The binder, an antibody Fv, covers two helical stretches, the loop between them and the C-terminal tail of a helix-turn-helix domain-containing protein from Vagococcus. The structures and outcomes described here come from a structural model and are plausible but untested predictions.

Target: MFELENDFSWKIRQKRAKQMLTKEEASSCIGISRRTYSLVETGQLNKVTRTVYEKLVNWLLDDKEAI

Starting design: VH: QVQLQESGPGLVKPSETLSLTCTVSGGSISSSRRYWGWIRQPPGKGLEWIGSIYNNGNAFYNPSLKSRVTISVDTSKNQFSLKMNSMTAADTAVYYCARAYTNVKLGSQPGPGFAFDYWGQGTLVTVSS VL: QSALTQPPSVSGAPGQRVAISCTGSSANPDLLKAVHWYQQLPRTAPKLLIYGNSIRPSGVPDRFSGSQSGTSASLVITGLQPEDEADYFCQSKYSTSSYIVFGTGTKVTVL

Numbering is sequential along each chain. Binder residues are marked VH or VL, and unmarked residues belong to the target. Each variant is built on and compared with the reference, the best design so far.

VH Tyr101 hydrogen-bonds to the Lys64 backbone, while VL Lys93 bonds to the Met20 backbone and forms a salt bridge with Glu25. Would VH Y101W with VL K93R mature affinity?

Prediction: No, it erodes affinity. The model cannot place this variant reliably. Both side chains grow and may crowd their sites, but either could be responsible.

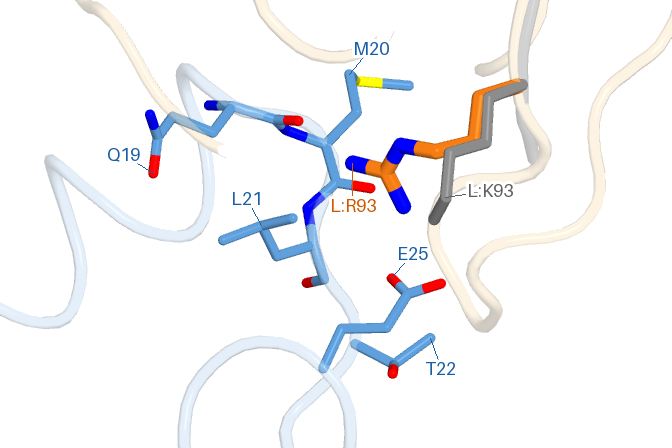
VL K93R, laid onto the reference pose near Met20 and Glu25, with the old side chain gray, the new one orange and target residues blue. In every panel, a dashed line is a polar contact in that particular model; the description keeps to bonds found in a majority of the models.

VL Tyr51, in the framework, rests on Ala66 and Ile67 and bonds to the Ile67 backbone. VL Tyr94 grazes Met20. Is VL Y51F with VL Y94D an upgrade for binding?

Prediction: No, it's a downgrade, with no dependable binding geometry. Phenylalanine lacks tyrosine's hydrogen-bonding hydroxyl, though replacing the other ring with a charge could also matter.

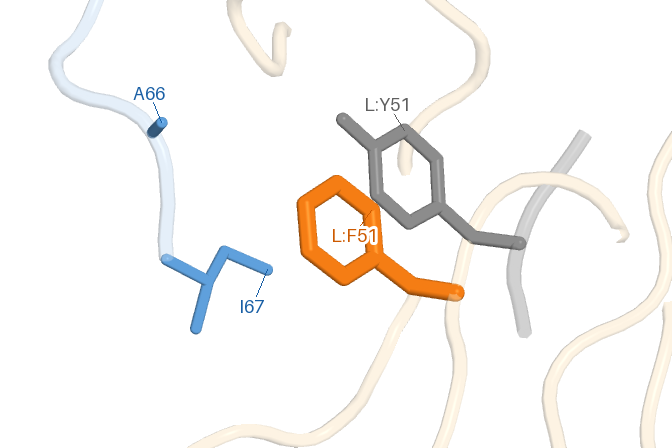
VL Y51F beside Ala66 and Ile67.

VH Tyr54 lies against Ser28 and Cys29, and VL Ser97 brushes Thr22. Does VH Y54K with VL S97I give the target a stronger partner?

Prediction: No, about an equivalent one. Both replacements keep those contacts, while VH Asn103 loses its bond to the Asp62 backbone. Lysine's long carbon chain may stand in for the ring.

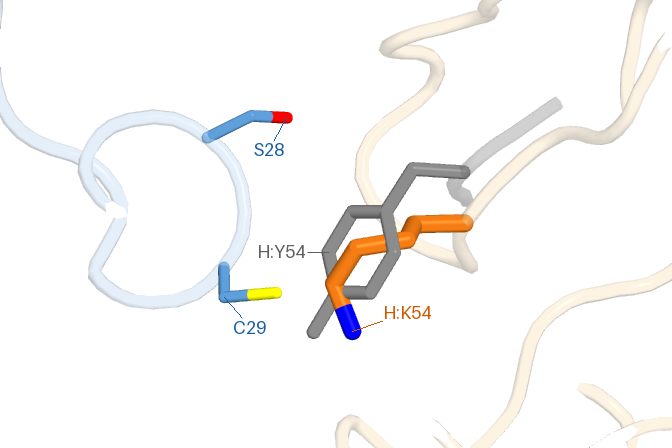
VH Y54K beside Ser28 and Cys29.

VH Asp117 touches Ile67, and VL Lys93 holds Met20 and Glu25. Should you expect VH D117N with VL K93P to boost binding?

Prediction: No, expect a decline. No reliable complex emerges. Proline can supply neither of lysine's interactions and may distort CDR-L3, making it the likelier cause.

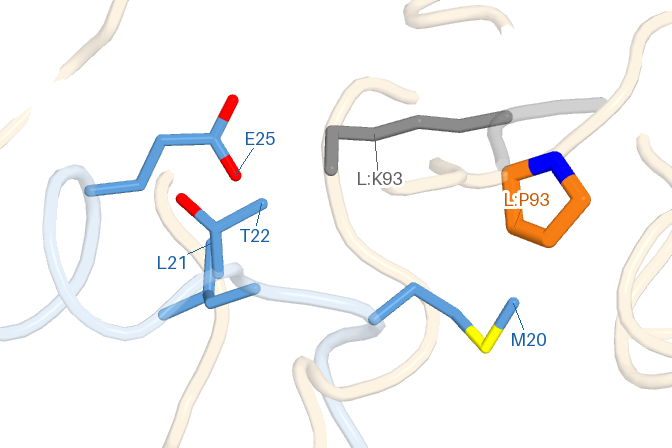
VL K93P, laid onto the reference pose near Met20 and Glu25.

VH Arg34 has no lasting target contact, and VH Tyr54 meets Ser28 and Cys29. Would VH R34Y with VH Y54F mature affinity?

Prediction: Yes, it matures affinity, and this variant becomes the reference. VH Phe54 adds Glu25 to its contacts, while VH Tyr34 stays clear of the target. VH Ser32 gains a bond to the Cys29 backbone, and VH Asp117 leaves Ile67. A nonpolar ring may sit more snugly on this helix, although the mutations' effects cannot be separated.

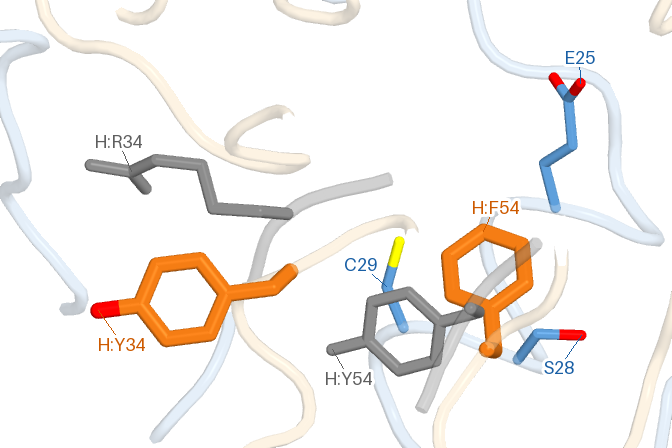
VH Y54F and VH R34Y, with Glu25, Ser28 and Cys29.

VH Ser32 now bonds to the Cys29 backbone, and VH Gly113 just reaches Gln19. Is VH S32R with VH G113E an upgrade for binding?

Prediction: No, it's a downgrade. VH Glu113 bonds to Gln19 and meets Leu21. VH Arg32 spreads across Cys29, Ile30 and Gly31, but loses the backbone bond and approaches positively charged Lys55. Those costs may outweigh the added contact.

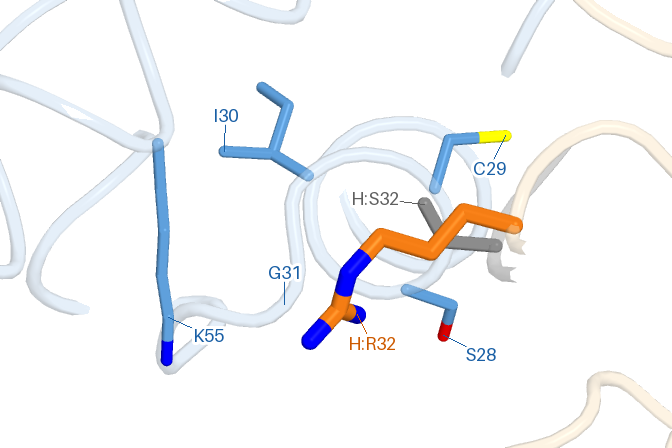
VH S32R near Cys29, Ile30, Gly31 and Lys55.

In this reference VL Tyr51 only skims Ala66, and VL Ser97 skims Thr22 and Glu25. Does VL Y51M with VL S97L make a stronger partner?

Prediction: No, a weaker one. VL Met51 settles against Ile67, VL Leu97 remains peripheral, and VH Arg33 loses its packing against Asp62. These mixed changes do not clearly explain the decline.

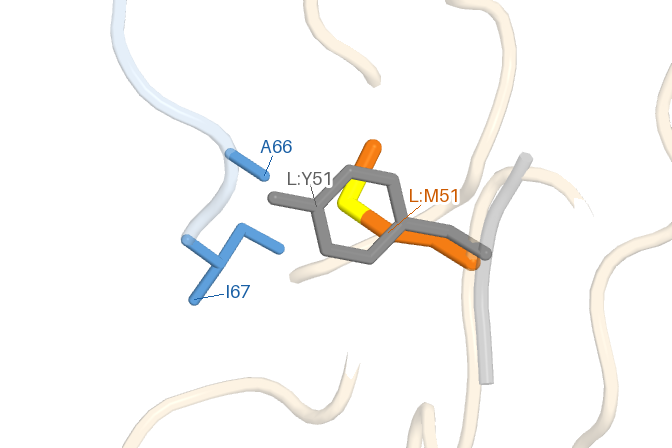
VL Y51M beside Ala66 and Ile67.

VH Pro112 and VL Ser95 both lie against Met20. Should you expect VH P112D with VL S95Y to boost binding?

Prediction: No, expect a decline, despite new CDR-H3 contacts with Lys18, Gln19 and Ile67. VL Tyr95 stays on Met20, but VH Asp112 disengages. A carboxylate probably suits methionine less than proline's nonpolar ring, which also stiffens the loop.

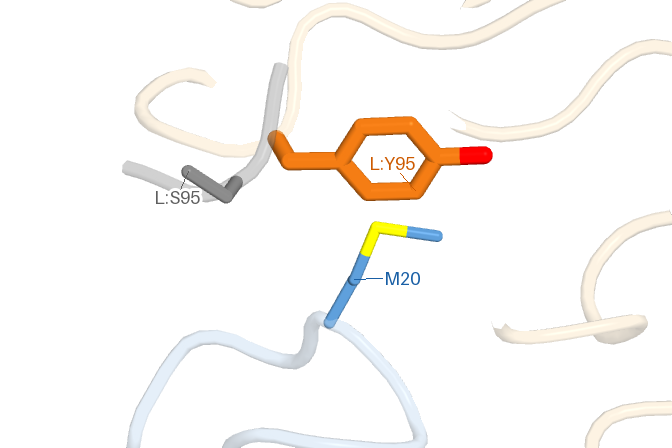
VL S95Y beside Met20.

VH Arg33 forms a salt bridge with Asp62, and VH Phe114 rests on Leu21. Would VH R33E with VH F114I mature affinity?

Prediction: No, it erodes affinity. VH Ile114 keeps the Leu21 contact. VH Glu33 pairs with Lys64 but sits near negatively charged Asp62, so repulsion may cancel the benefit of its new salt bridge.

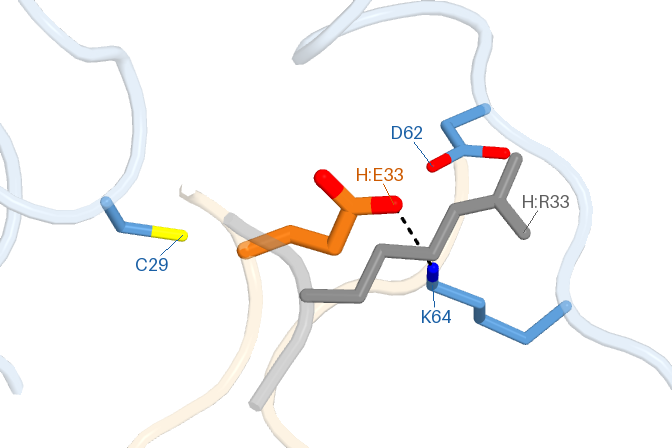
VH R33E near Asp62 and Lys64.

VH Asn103 bonds to Lys15 and Asp62 and touches Gln19, while VL Tyr51 grazes Ala66. Is VH N103W with VL Y51L an upgrade for binding?

Prediction: No, it's a downgrade. VH Trp103 covers Gln19 and Asp62 through Lys64 without hydrogen bonds. VL Leu51 loses touch with the target, as VH Tyr101 does with Lys64. The bulky indole may fit this polar patch poorly.

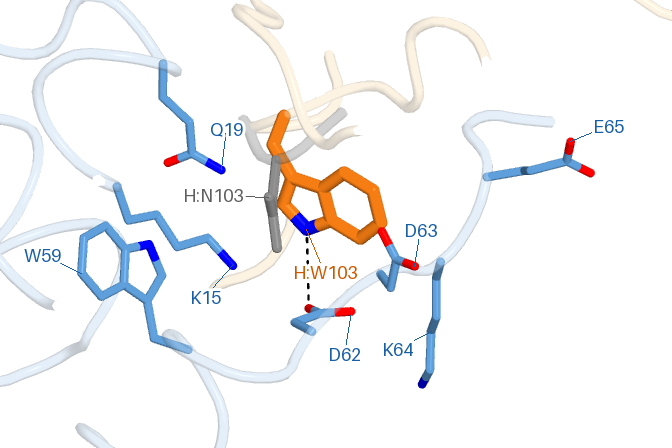
VH N103W among Lys15, Gln19, Asp62, Asp63 and Lys64.

VH Phe60 lies across Glu24 and Glu25, and VL Lys33 against Met20. Does VH F60Y with VL K33Y make a stronger partner?

Prediction: No, a weaker one. VL Tyr33 keeps Met20, while VH Tyr60 retains only Glu24. Reduced packing on Glu25 may contribute, but this small change is an incomplete explanation.

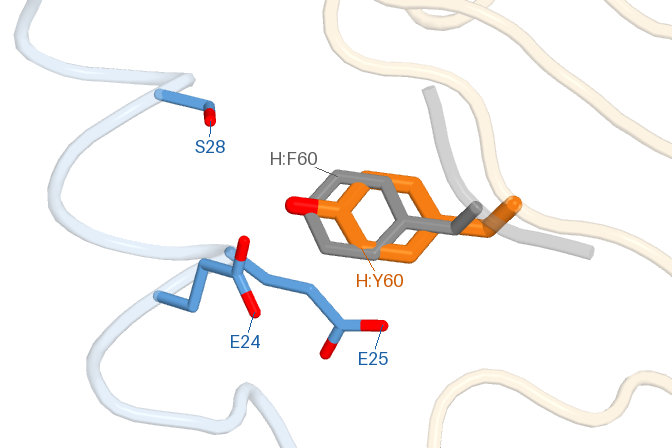
VH F60Y near Glu24 and Glu25.

VH Tyr35 now makes only glancing contact with Glu25, and VH Tyr101 leans on Lys64. Should you expect VH Y35R with VH Y101G to boost binding?

Prediction: Yes, a boost is likely, and both mutations enter the reference. VH Arg35 forms a salt bridge with Glu25, while VH Gly101 makes no steady contact. VH Phe114 shifts from Leu21 to Met20, VH Asn56 meets Ser28, and VL Ser98 loses its bond to Glu25. The new charge pair, extra room in CDR-H3, or both could explain the gain.

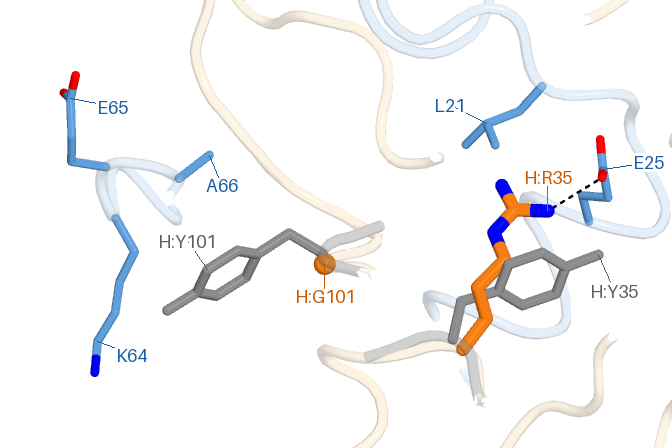
VH Y101G and VH Y35R, with Glu25, Lys64 and Ala66.

VH Asn103 bonds to Lys15, Gln19 and Asp62, and VH Asp117 again touches Ile67. Would VH N103G with VH D117N mature affinity?

Prediction: Yes, it matures affinity, giving a new reference. The asparagine's bonds disappear, but VH Gly103 bonds backbone to backbone with Ala66. VH Arg99 bonds to the Ile67 backbone, VH Val104 meets Glu65, and VH Asn117 stays on Ile67. Glycine may let the tail nestle against CDR-H3, and removing a charge near the acidic tail may help too. The presence of VH D117N here further implicates VL K93P in the earlier decline.

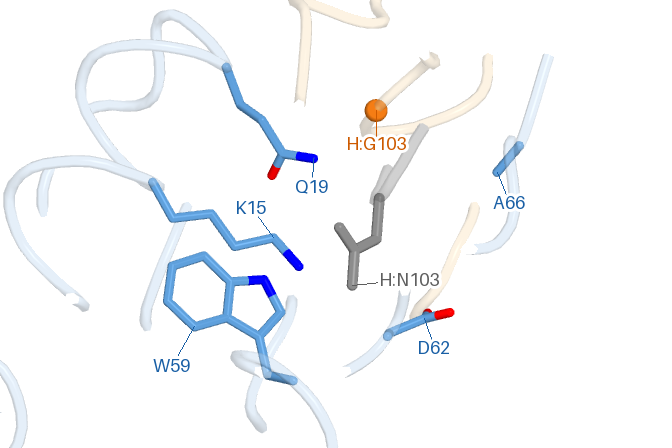
VH N103G with Lys15, Gln19, Asp62 and Ala66.

VH Ser32 touches Cys29 and bonds to its backbone, while VH Gln109 bonds to Lys18. Is VH S32R with VH Q109L an upgrade for binding?

Prediction: No, it's a downgrade. VH Arg32 only brushes Cys29 and Trp59, and VH Leu109 disengages. The VH Arg35 salt bridge disappears, and the Ala66 bond moves to VH Thr102. Losing both mutated residues' hydrogen bonds is a plausible cause.

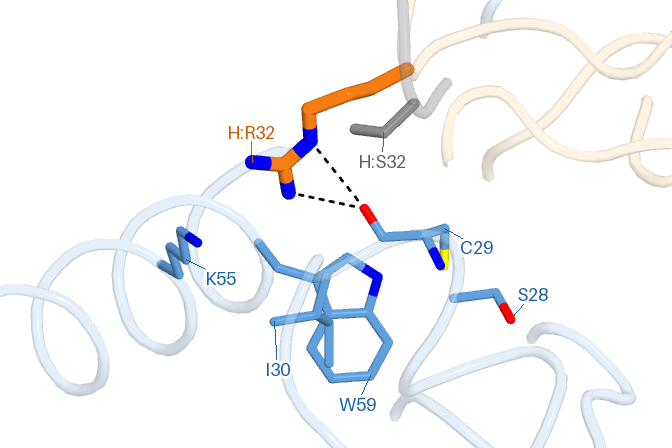
VH S32R near Cys29 and Trp59.

VH Gly103 pairs with the Ala66 backbone, and VL Lys93 still holds Met20 and Glu25. Does VH G103D with VL K93T make a stronger partner?

Prediction: No, a much weaker one, which the model cannot position with confidence. Aspartate adds bulk and negative charge beside the acidic tail, while threonine cannot form the Glu25 salt bridge. Either could be damaging.

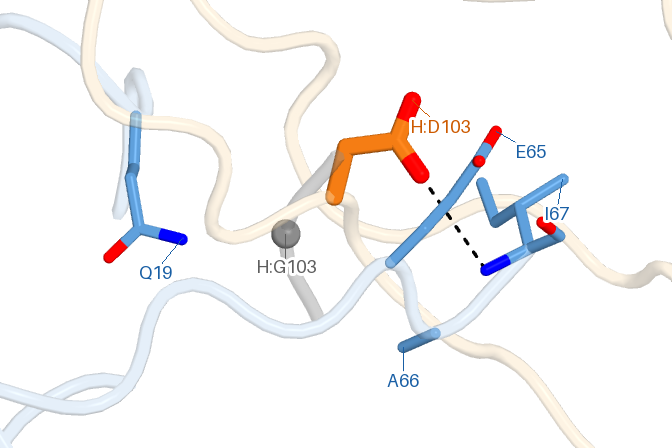
VH G103D near Glu65, Ala66 and Ile67.

VL Tyr51 now bonds to Glu65 and lies against it and Ile67, while VL Ser95 grazes Met20. Should you expect VL Y51K with VL S95L to boost binding?

Prediction: No, expect a steep decline. VL Lys51 forms a salt bridge with Glu65 but gives up the ring's packing. VL Leu95 meets Met20, yet VL Lys33 loses Met20 and VH Pro112 loses Gln19. An exposed charge pair may be poor compensation, and leucine may displace its neighbors.

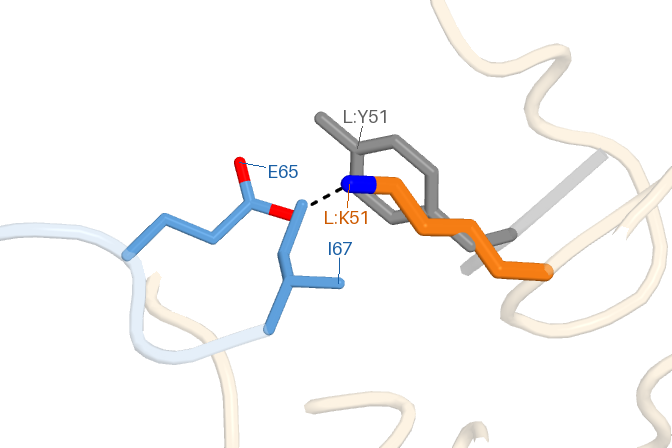
VL Y51K beside Glu65 and Ile67.

The best design carries VH R34Y, Y35R, Y54F, Y101G, N103G and D117N, with VL unchanged. Its modelled interface is confident, and it is predicted to bind far better than the start.

Final design: VH: QVQLQESGPGLVKPSETLSLTCTVSGGSISSSRYRWGWIRQPPGKGLEWIGSIFNNGNAFYNPSLKSRVTISVDTSKNQFSLKMNSMTAADTAVYYCARAGTGVKLGSQPGPGFAFNYWGQGTLVTVSS VL: QSALTQPPSVSGAPGQRVAISCTGSSANPDLLKAVHWYQQLPRTAPKLLIYGNSIRPSGVPDRFSGSQSGTSASLVITGLQPEDEADYFCQSKYSTSSYIVFGTGTKVTVL

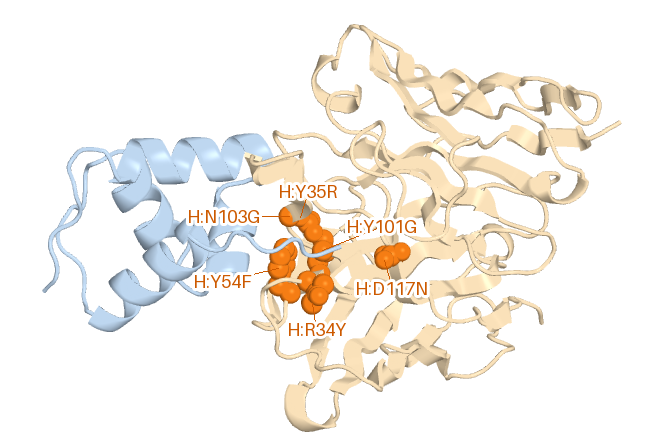
The whole final complex, with the target pale blue, the binder pale orange and side chains that differ from the start as orange spheres.

Because mutations come in pairs, lessons about single positions remain inferences. The predictions favor positive charges at VL Lys93 and VH Arg35 for Glu25, and at VH Arg33 for Asp62. On the Glu24 to Cys29 stretch, they favor the rings of VH Phe54 and VH Phe60, with small polar VH Ser32 and VH Asn58 supplying hydrogen bonds. Met20 is covered by VH Pro112, VH Phe114 and VL Lys33, and VH Gln109 bonds to Lys18.

For the tail, the predictions favor glycine at VH 101 and 103, backbone bonding through VH Arg99 and VH Gly103, neutral VH Asn117 and the hydroxyl-bearing ring of VL Tyr51. They disfavor replacing VL Lys93 or VL Tyr51, adding bulk at VH 32, 101 or 103 or at VL 95, and placing acidic side chains at VH 33, 103 or 112.